Interviewer: The target is a DUF424 domain-containing protein: MTDDEGTDAPADSGLLLTERETEEGLLVSVCDENVLGETFEDGELSLAVTEEFYGGDPASAETVVASLARCDTANLVGSTAVEIAIDQGFVDEANVLDIDGTRHAQLLWM

The starting binder is a nanobody, numbered sequentially: QVQLQESGGGLVQAGGSLRLSCTTSGFLGFSDVISWFRQAPGEEREFVGEISVLGILTRYADSVKGRFTISRDNAKNTFYLQMNSLKTEDTAVYYCARARGFLPRVREELYDPWGQGTQVTVSS

Here is the predicted structure of the unmutated complex.
Amino acid sequence: MTDDEGTDAPADSGLLLTERETEEGLLVSVCDENVLGETFEDGELSLAVTEEFYGGDPASAETVVASLARCDTANLVGSTAVEIAIDQGFVDEANVLDIDGTRHAQLLWM
Amino acid sequence: QVQLQESGGGLVQAGGSLRLSCTTSGFLGFSDVISWFRQAPGEEREFVGEISVLGILTRYADSVKGRFTISRDNAKNTFYLQMNSLKTEDTAVYYCARARGFLPRVREELYDPWGQGTQVTVSS
Repeated sequence: MTDDEGTDAPADSGLLLTERETEEGLLVSVCDENVLGETFEDGELSLAVTEEFYGGDPASAETVVASLARCDTANLVGSTAVEIAIDQGFVDEANVLDIDGTRHAQLLWM
Repeated sequence: QVQLQESGGGLVQAGGSLRLSCTTSGFLGFSDVISWFRQAPGEEREFVGEISVLGILTRYADSVKGRFTISRDNAKNTFYLQMNSLKTEDTAVYYCARARGFLPRVREELYDPWGQGTQVTVSS
């Protein structure tokens, strides 16, 4: 059992994916399954990972990458979700928000 | 296209409270952020605080933290800035503005549109 290794692609990535067509194009929401429903606070910042916005279907890392590559905007929460976007070059590390042990990032104007 | 209009400004004594409203028209995207800024005469515009349209993120400047609260109504057409324990240095024109996404660092040039502003005057 090696599913806690960071370099391997496990069968269950622990990611939830939602795609929404909007007037401004494709909106993608991705979160780590283990942060759904949590609220994170760090000084001046507060982040609520609501099921309304982030509740989605389990998705592989490959599926998440494909959605992010074609979206017009995206919101990501969690270490796994954000690392995927950084590794693919979709998000600059300098624009990642660290809050109370979790991470948030957005993609705009894809 | 989105338009913003502030209201609720006025004259208030130090230690008092005032609630400003930012009424939106047009479509706000799910990733949009509504922010409050203020500008005193002869000063640069100063960030006050912000809330994402979905309410999942909030942020406040150190100078107002604990005294000001940003909220939105259930219809999501109006955003509020509740200002408590007001000080004379809070005197300024207050603006609301929209960004099309969360900005890890506030960059004023990325906000569009802006409201016309509402004057808040705090007397001692």

Designer: All structures and outcomes here come from comparing computed models, not from measurements.

Interviewer: Binder F102, in CDR3, rests against target L97 and hydrogen-bonds through its backbone to target Q106. Does F102L leave the target bound more firmly?

Designer: No, less firmly in the prediction, so the starting binder remains the baseline. The model cannot place this design reliably. Perhaps leucine fills the space less well than an aromatic ring.

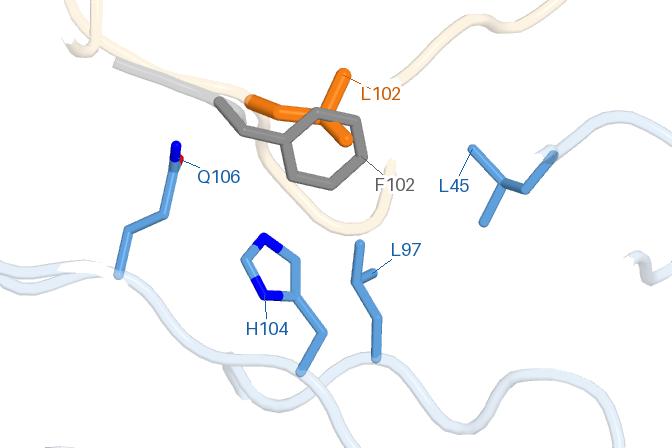
F102L near target L97 and Q106, with the old side chain gray, the new one orange and target residues blue. These views use one predicted model apiece and draw its polar contacts as dashes; some don't hold up in repeat predictions, and the text doesn't count them.

Interviewer: In CDR1, F30 touches target R20 and L27, and S31 hydrogen-bonds to target N75. Does F30N+S31N bind more tightly or more loosely?

Designer: Far more tightly, the model predicts, and it becomes the baseline. N30 hydrogen-bonds to target T22, E24 and T73 while still touching L27. N31 keeps the bond to target N75, adds one to the L107 backbone, and meets T73, Q106 and L108. Amides seem to suit this polar patch, though neither edit is tested alone.

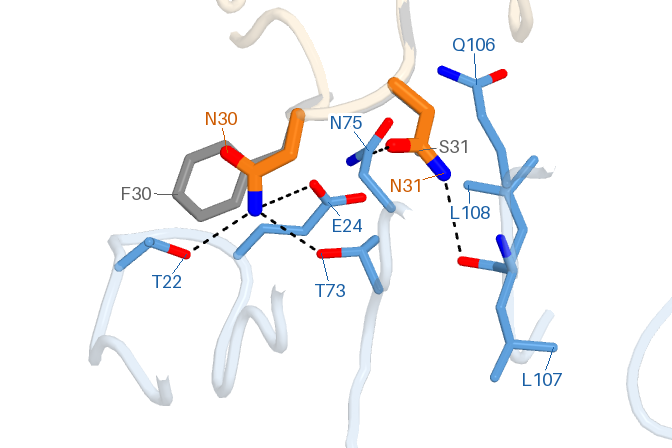
F30N+S31N near target T22, E24, T73 and N75, with the old binder laid onto the new pose.

Interviewer: Binder N30 has those bonds, G55 has no steady contact, and G101 grazes target Q106. With N30H+G55E+G101R, does the binder become less sticky?

Designer: No, it is predicted to be stickier, and all three edits carry forward. H30 bonds to the same partners, E55 has no steady contact in this model, and R101 brushes target N95 and Q106. Binder F27 loses touch with target E23 and E24. These contacts don't explain the gain.

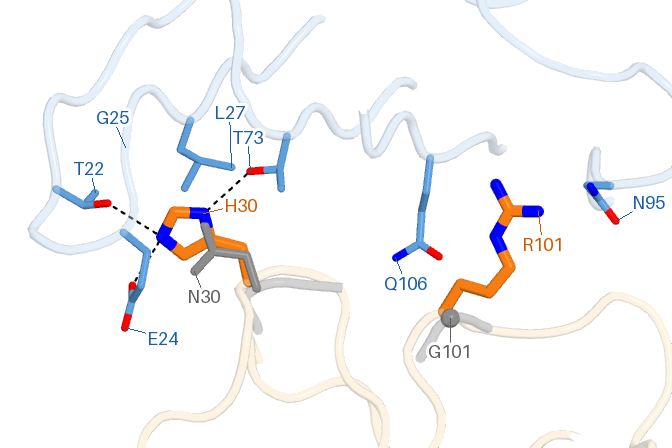
N30H and G101R near target T22, E24, N95 and Q106.

Interviewer: Binder N31 bonds to target N75 and the L107 backbone, and touches Q106. Does N31A push affinity up or down?

Designer: Up, as computed, giving a new baseline. A31 sits against target L108, and binder E55 now reaches target N75, although H30 loses its bond to target T73. A smaller side chain may leave room for E55, outweighing the lost bonds.

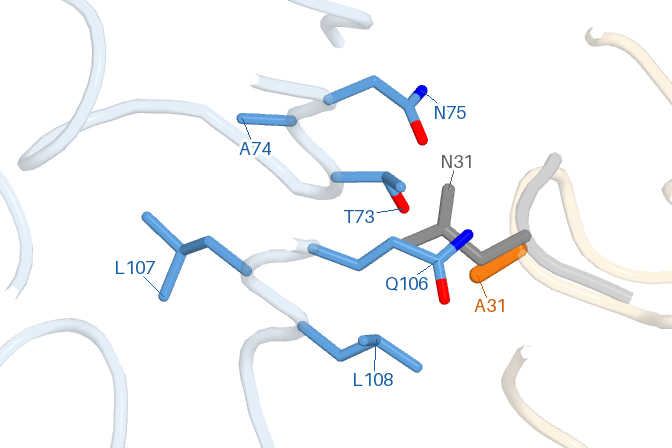
N31A near target N75, Q106, L107 and L108.

Interviewer: In CDR2, L54 touches target F53, and R59 lies along target E44 and L45. Is binding lower or higher after L54F+R59K?

Designer: Predicted binding is far lower, so the baseline stays. Both new residues keep the same partners, so subtler fit may matter, and binder E55 loses target N75. The edits' effects can't be separated.

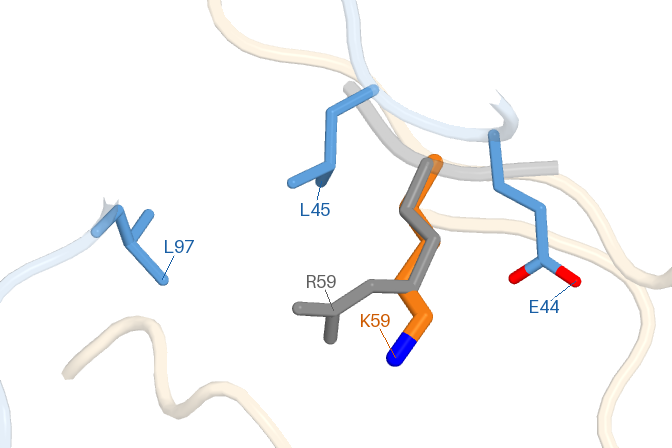
R59K near target E44, L45 and L97.

Interviewer: In the baseline, E55 touches target F53 and N75 and hydrogen-bonds to Y54 and H104. Binder I56 and T58 pair backbones with target A48 and S46. Does E55F+I56M+T58H hold the target more firmly?

Designer: No, far less firmly in the model, and it is dropped. The backbone pairing survives. F55 meets target L27, F53, N75 and Q106 but cannot make glutamate's hydrogen bonds, a plausible cost, though the other edits may contribute.

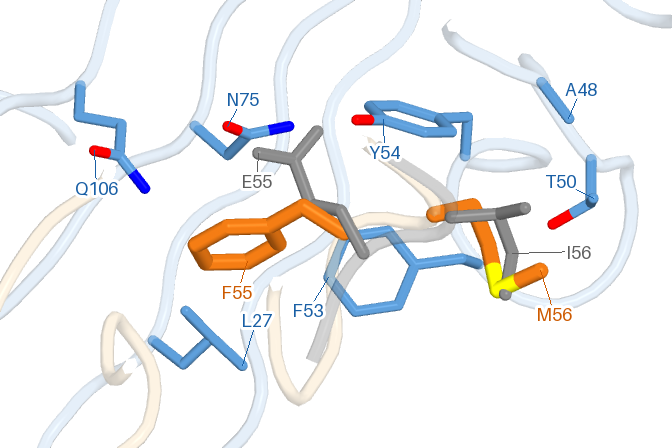
E55F and I56M near target A48, F53, Y54 and N75.

Interviewer: What about R59Y alone, where arginine lies against target E44 and L45? Tighter or looser?

Designer: Much looser, by prediction, so arginine stays. Tyrosine touches the same residues. Losing positive charge beside target E44 may hurt, but the lysine-containing design also fares badly, so arginine's shape could matter too.

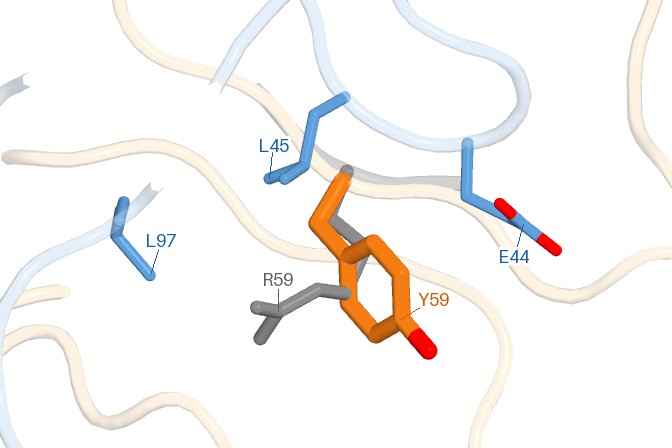
R59Y near target E44 and L45.

Interviewer: Binder I56 rests on target A48 and bonds to its backbone. Does I56V make the binder less sticky?

Designer: No, about equally sticky in the model, and the baseline keeps isoleucine. Valine preserves both interactions and also touches target T50. This position probably works largely through its backbone, and both branched side chains suit strand pairing.

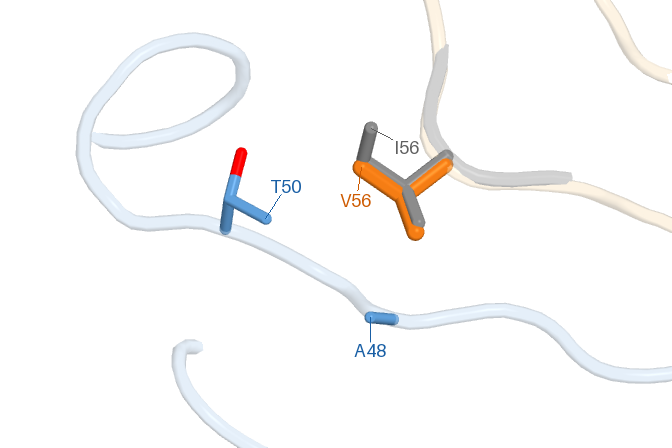
I56V near target A48 and T50.

Interviewer: In the baseline, R101 lies against target N95 and L108 and hydrogen-bonds to the Q106 backbone. Which way does R101W move affinity?

Designer: Sharply down, as predicted, so it is discarded. W101 retains only target N95, and binder E55 loses target N75. A rigid ring probably cannot reach the backbone as the flexible arginine does.

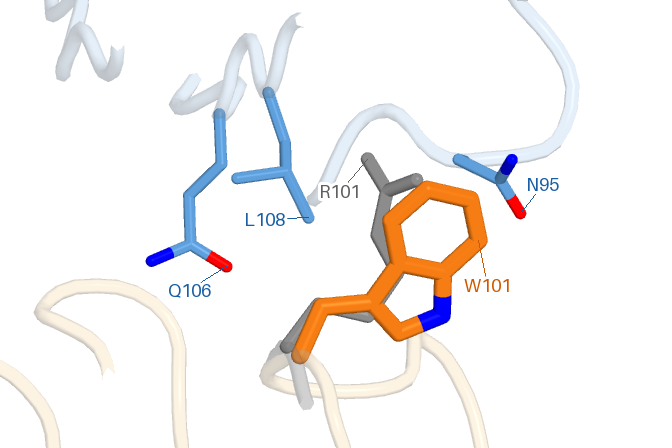
R101W near target N95, Q106 and L108.

Interviewer: Binder H30 bonds to target T22 and touches L27 and T73. A31 meets target L108, and P104 meets target N95 and L97. Is binding lower or higher after H30S+A31S+P104V?

Designer: Neither; it is computed to be essentially the same, and the baseline stands. S30 hydrogen-bonds to target E24 and T73 and touches L27, while binder S31 and V104 preserve their predecessors' contacts. One set of polar bonds apparently substitutes for another.

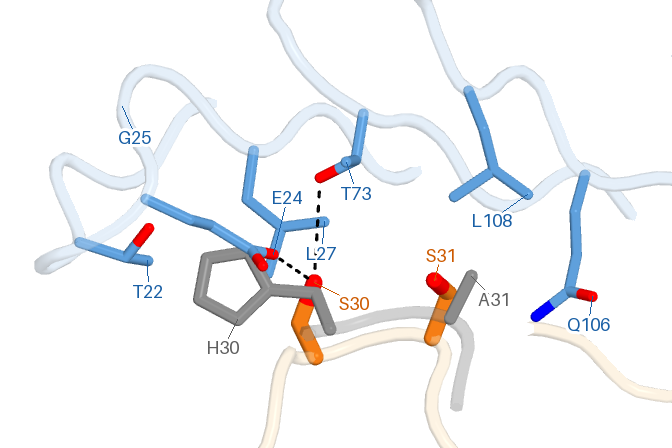
H30S and A31S near target E24, T73 and L108.

Interviewer: Binder L28 only skims target E24, while H30 and P104 have the contacts I just gave. Does L28Y+H30N+P104S grip more firmly?

Designer: No, the predicted grip is about as firm, so nothing carries forward. Y28 stays peripheral, N30 keeps histidine's partners, and S104 only brushes target A94, N95 and L97. Binder R59 gains a salt bridge to target E44, and F27 meets target E23, possibly offsetting the lighter contact at 104.

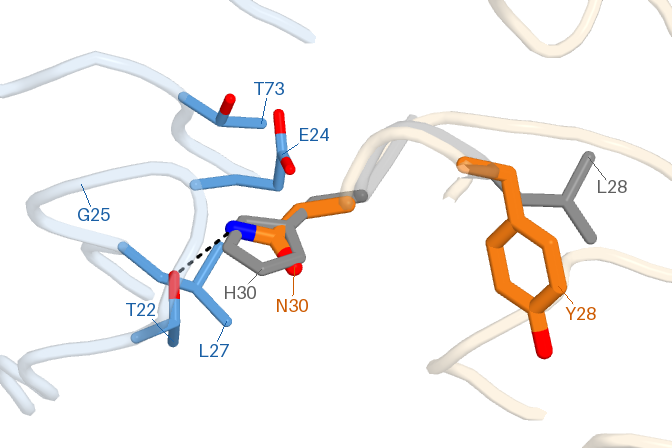
H30N and L28Y near target T22, E24, L27 and T73.

Interviewer: Binder L54 leans on F53, in a target helix. Does L54D bind more tightly or more loosely?

Designer: Far more loosely, the model suggests, so leucine stays. D54 still touches target F53, but binder E55 loses target F53, Y54 and N75. New contacts from binder I56 to target L47, F53 and Y54 don't compensate. A carboxylate likely suits the aromatic surface poorly and may repel the neighbouring glutamate.

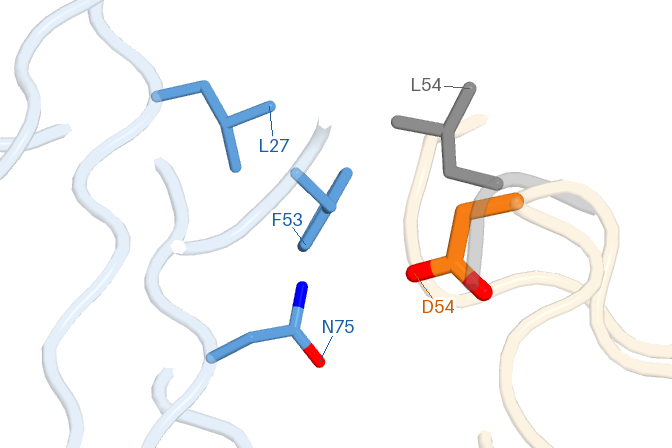
L54D near target L27, F53 and N75.

Interviewer: H30N+A31S+E55G changes the binder residues that respectively bond to target T22, touch L108, and bond to Y54 and H104. Is it less sticky?

Designer: Yes, far less sticky in the prediction, and the baseline holds. N30 bonds to target T22 and E24, and S31 keeps target L108, but G55 makes no lasting contact. Binder I56 shifts its packing from target A48 to Y54 and N75. Since H30N and A31S each appear in designs that match the baseline, E55G is the likeliest cause, though it isn't isolated.

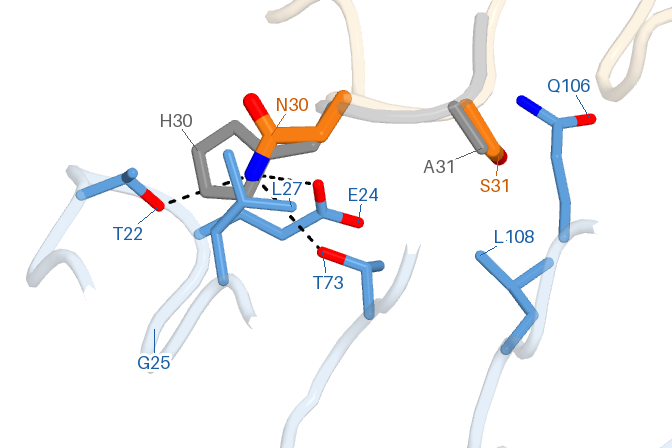
H30N and A31S near target T22, E24 and L108.

Interviewer: Binder L57 nestles among target L47, L97 and H104, I56 pairs with target A48, and L28 grazes target E24. Does L28F+I56T+L57D push affinity up or down?

Designer: Predicted affinity goes far down, and the design is set aside. There is no reliable placement from which to read contacts. I suspect the cost of burying aspartate among leucines, but the edits come together.

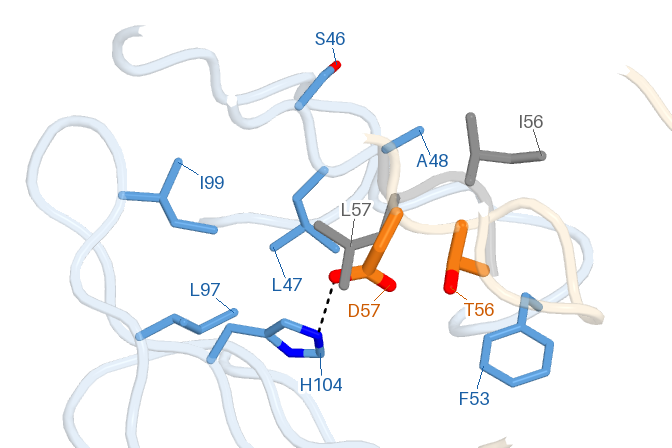
I56T and L57D near target L47, A48, L97 and H104.

Interviewer: Binder F102 now touches target L45 and L97, with its backbone bonded to Q106. Is binding lower or higher after F102T?

Designer: Much lower, as modelled, so phenylalanine stays. T102 keeps target L97 and the backbone bond but loses L45. Binder L57 also loses target L97, and R101 loses target N95. Together with F102L, this suggests the large ring supports a hydrophobic cluster.

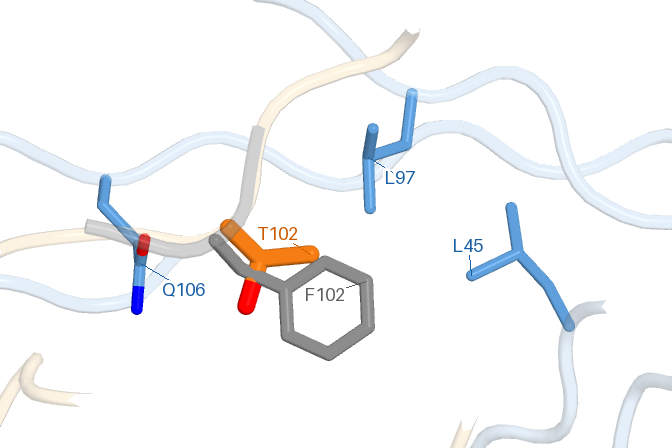
F102T near target L45, L97 and Q106.

Interviewer: L57 sits among target L47, L97 and H104, and T58 pairs backbones with target S46. Does L57K+T58A leave the target bound more firmly?

Designer: No, far less firmly by prediction, and it isn't kept. Its placement is too uncertain to assign contacts. As in the design containing L57D, a charge probably disrupts the hydrophobic cluster, although T58A may contribute.

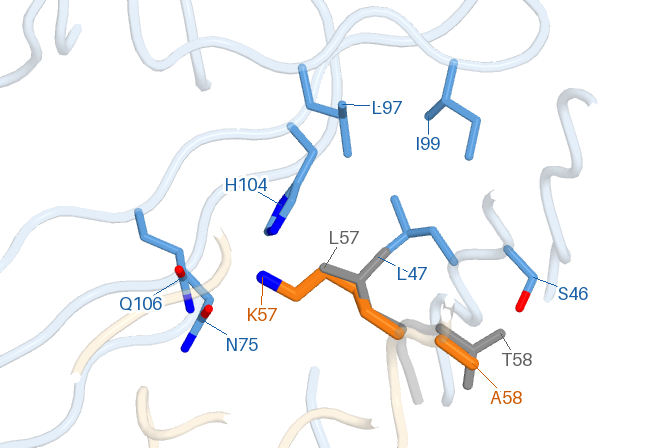
L57K+T58A near target S46, L47, L97 and H104.

Interviewer: Which design is best overall?

Designer: The one carrying F30H+S31A+G55E+G101R, predicted to bind far better than the start, with a confidently modelled interface: QVQLQESGGGLVQAGGSLRLSCTTSGFLGHADVISWFRQAPGEEREFVGEISVLEILTRYADSVKGRFTISRDNAKNTFYLQMNSLKTEDTAVYYCARARRFLPRVREELYDPWGQGTQVTVSS

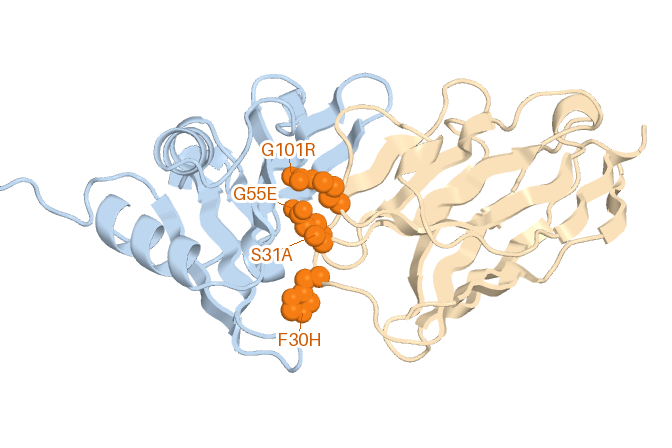
The final complex, with the target pale blue, the binder pale orange and the changed side chains as orange spheres.

Interviewer: What does this target want from a binder?

Designer: The predictions favor backbone pairing along a target strand and its adjoining loop, with binder I56, T58 and Y60 bonding to target A48, S46 and E44. Beside that, they favor hydrophobic side chains: leucine at 54 against target F53, and leucine at 57 and phenylalanine at 102 around target L45, L47 and L97.

The favored polar residues are glutamate at 55, bonding to target Y54 and H104, arginine at 59 beside target E44, and arginine at 101 reaching the target Q106 backbone. Binder position 30 seems to want a hydrogen-bonding side chain, and 31 a small one. Positions 28 and 104 appear tolerant, and 56 accepts valine.

The predictions argue against charge at 54 or 57, smaller residues at 102, aromatic replacements for either arginine, and giving up E55, although the evidence at 55 and 57 comes from combined edits.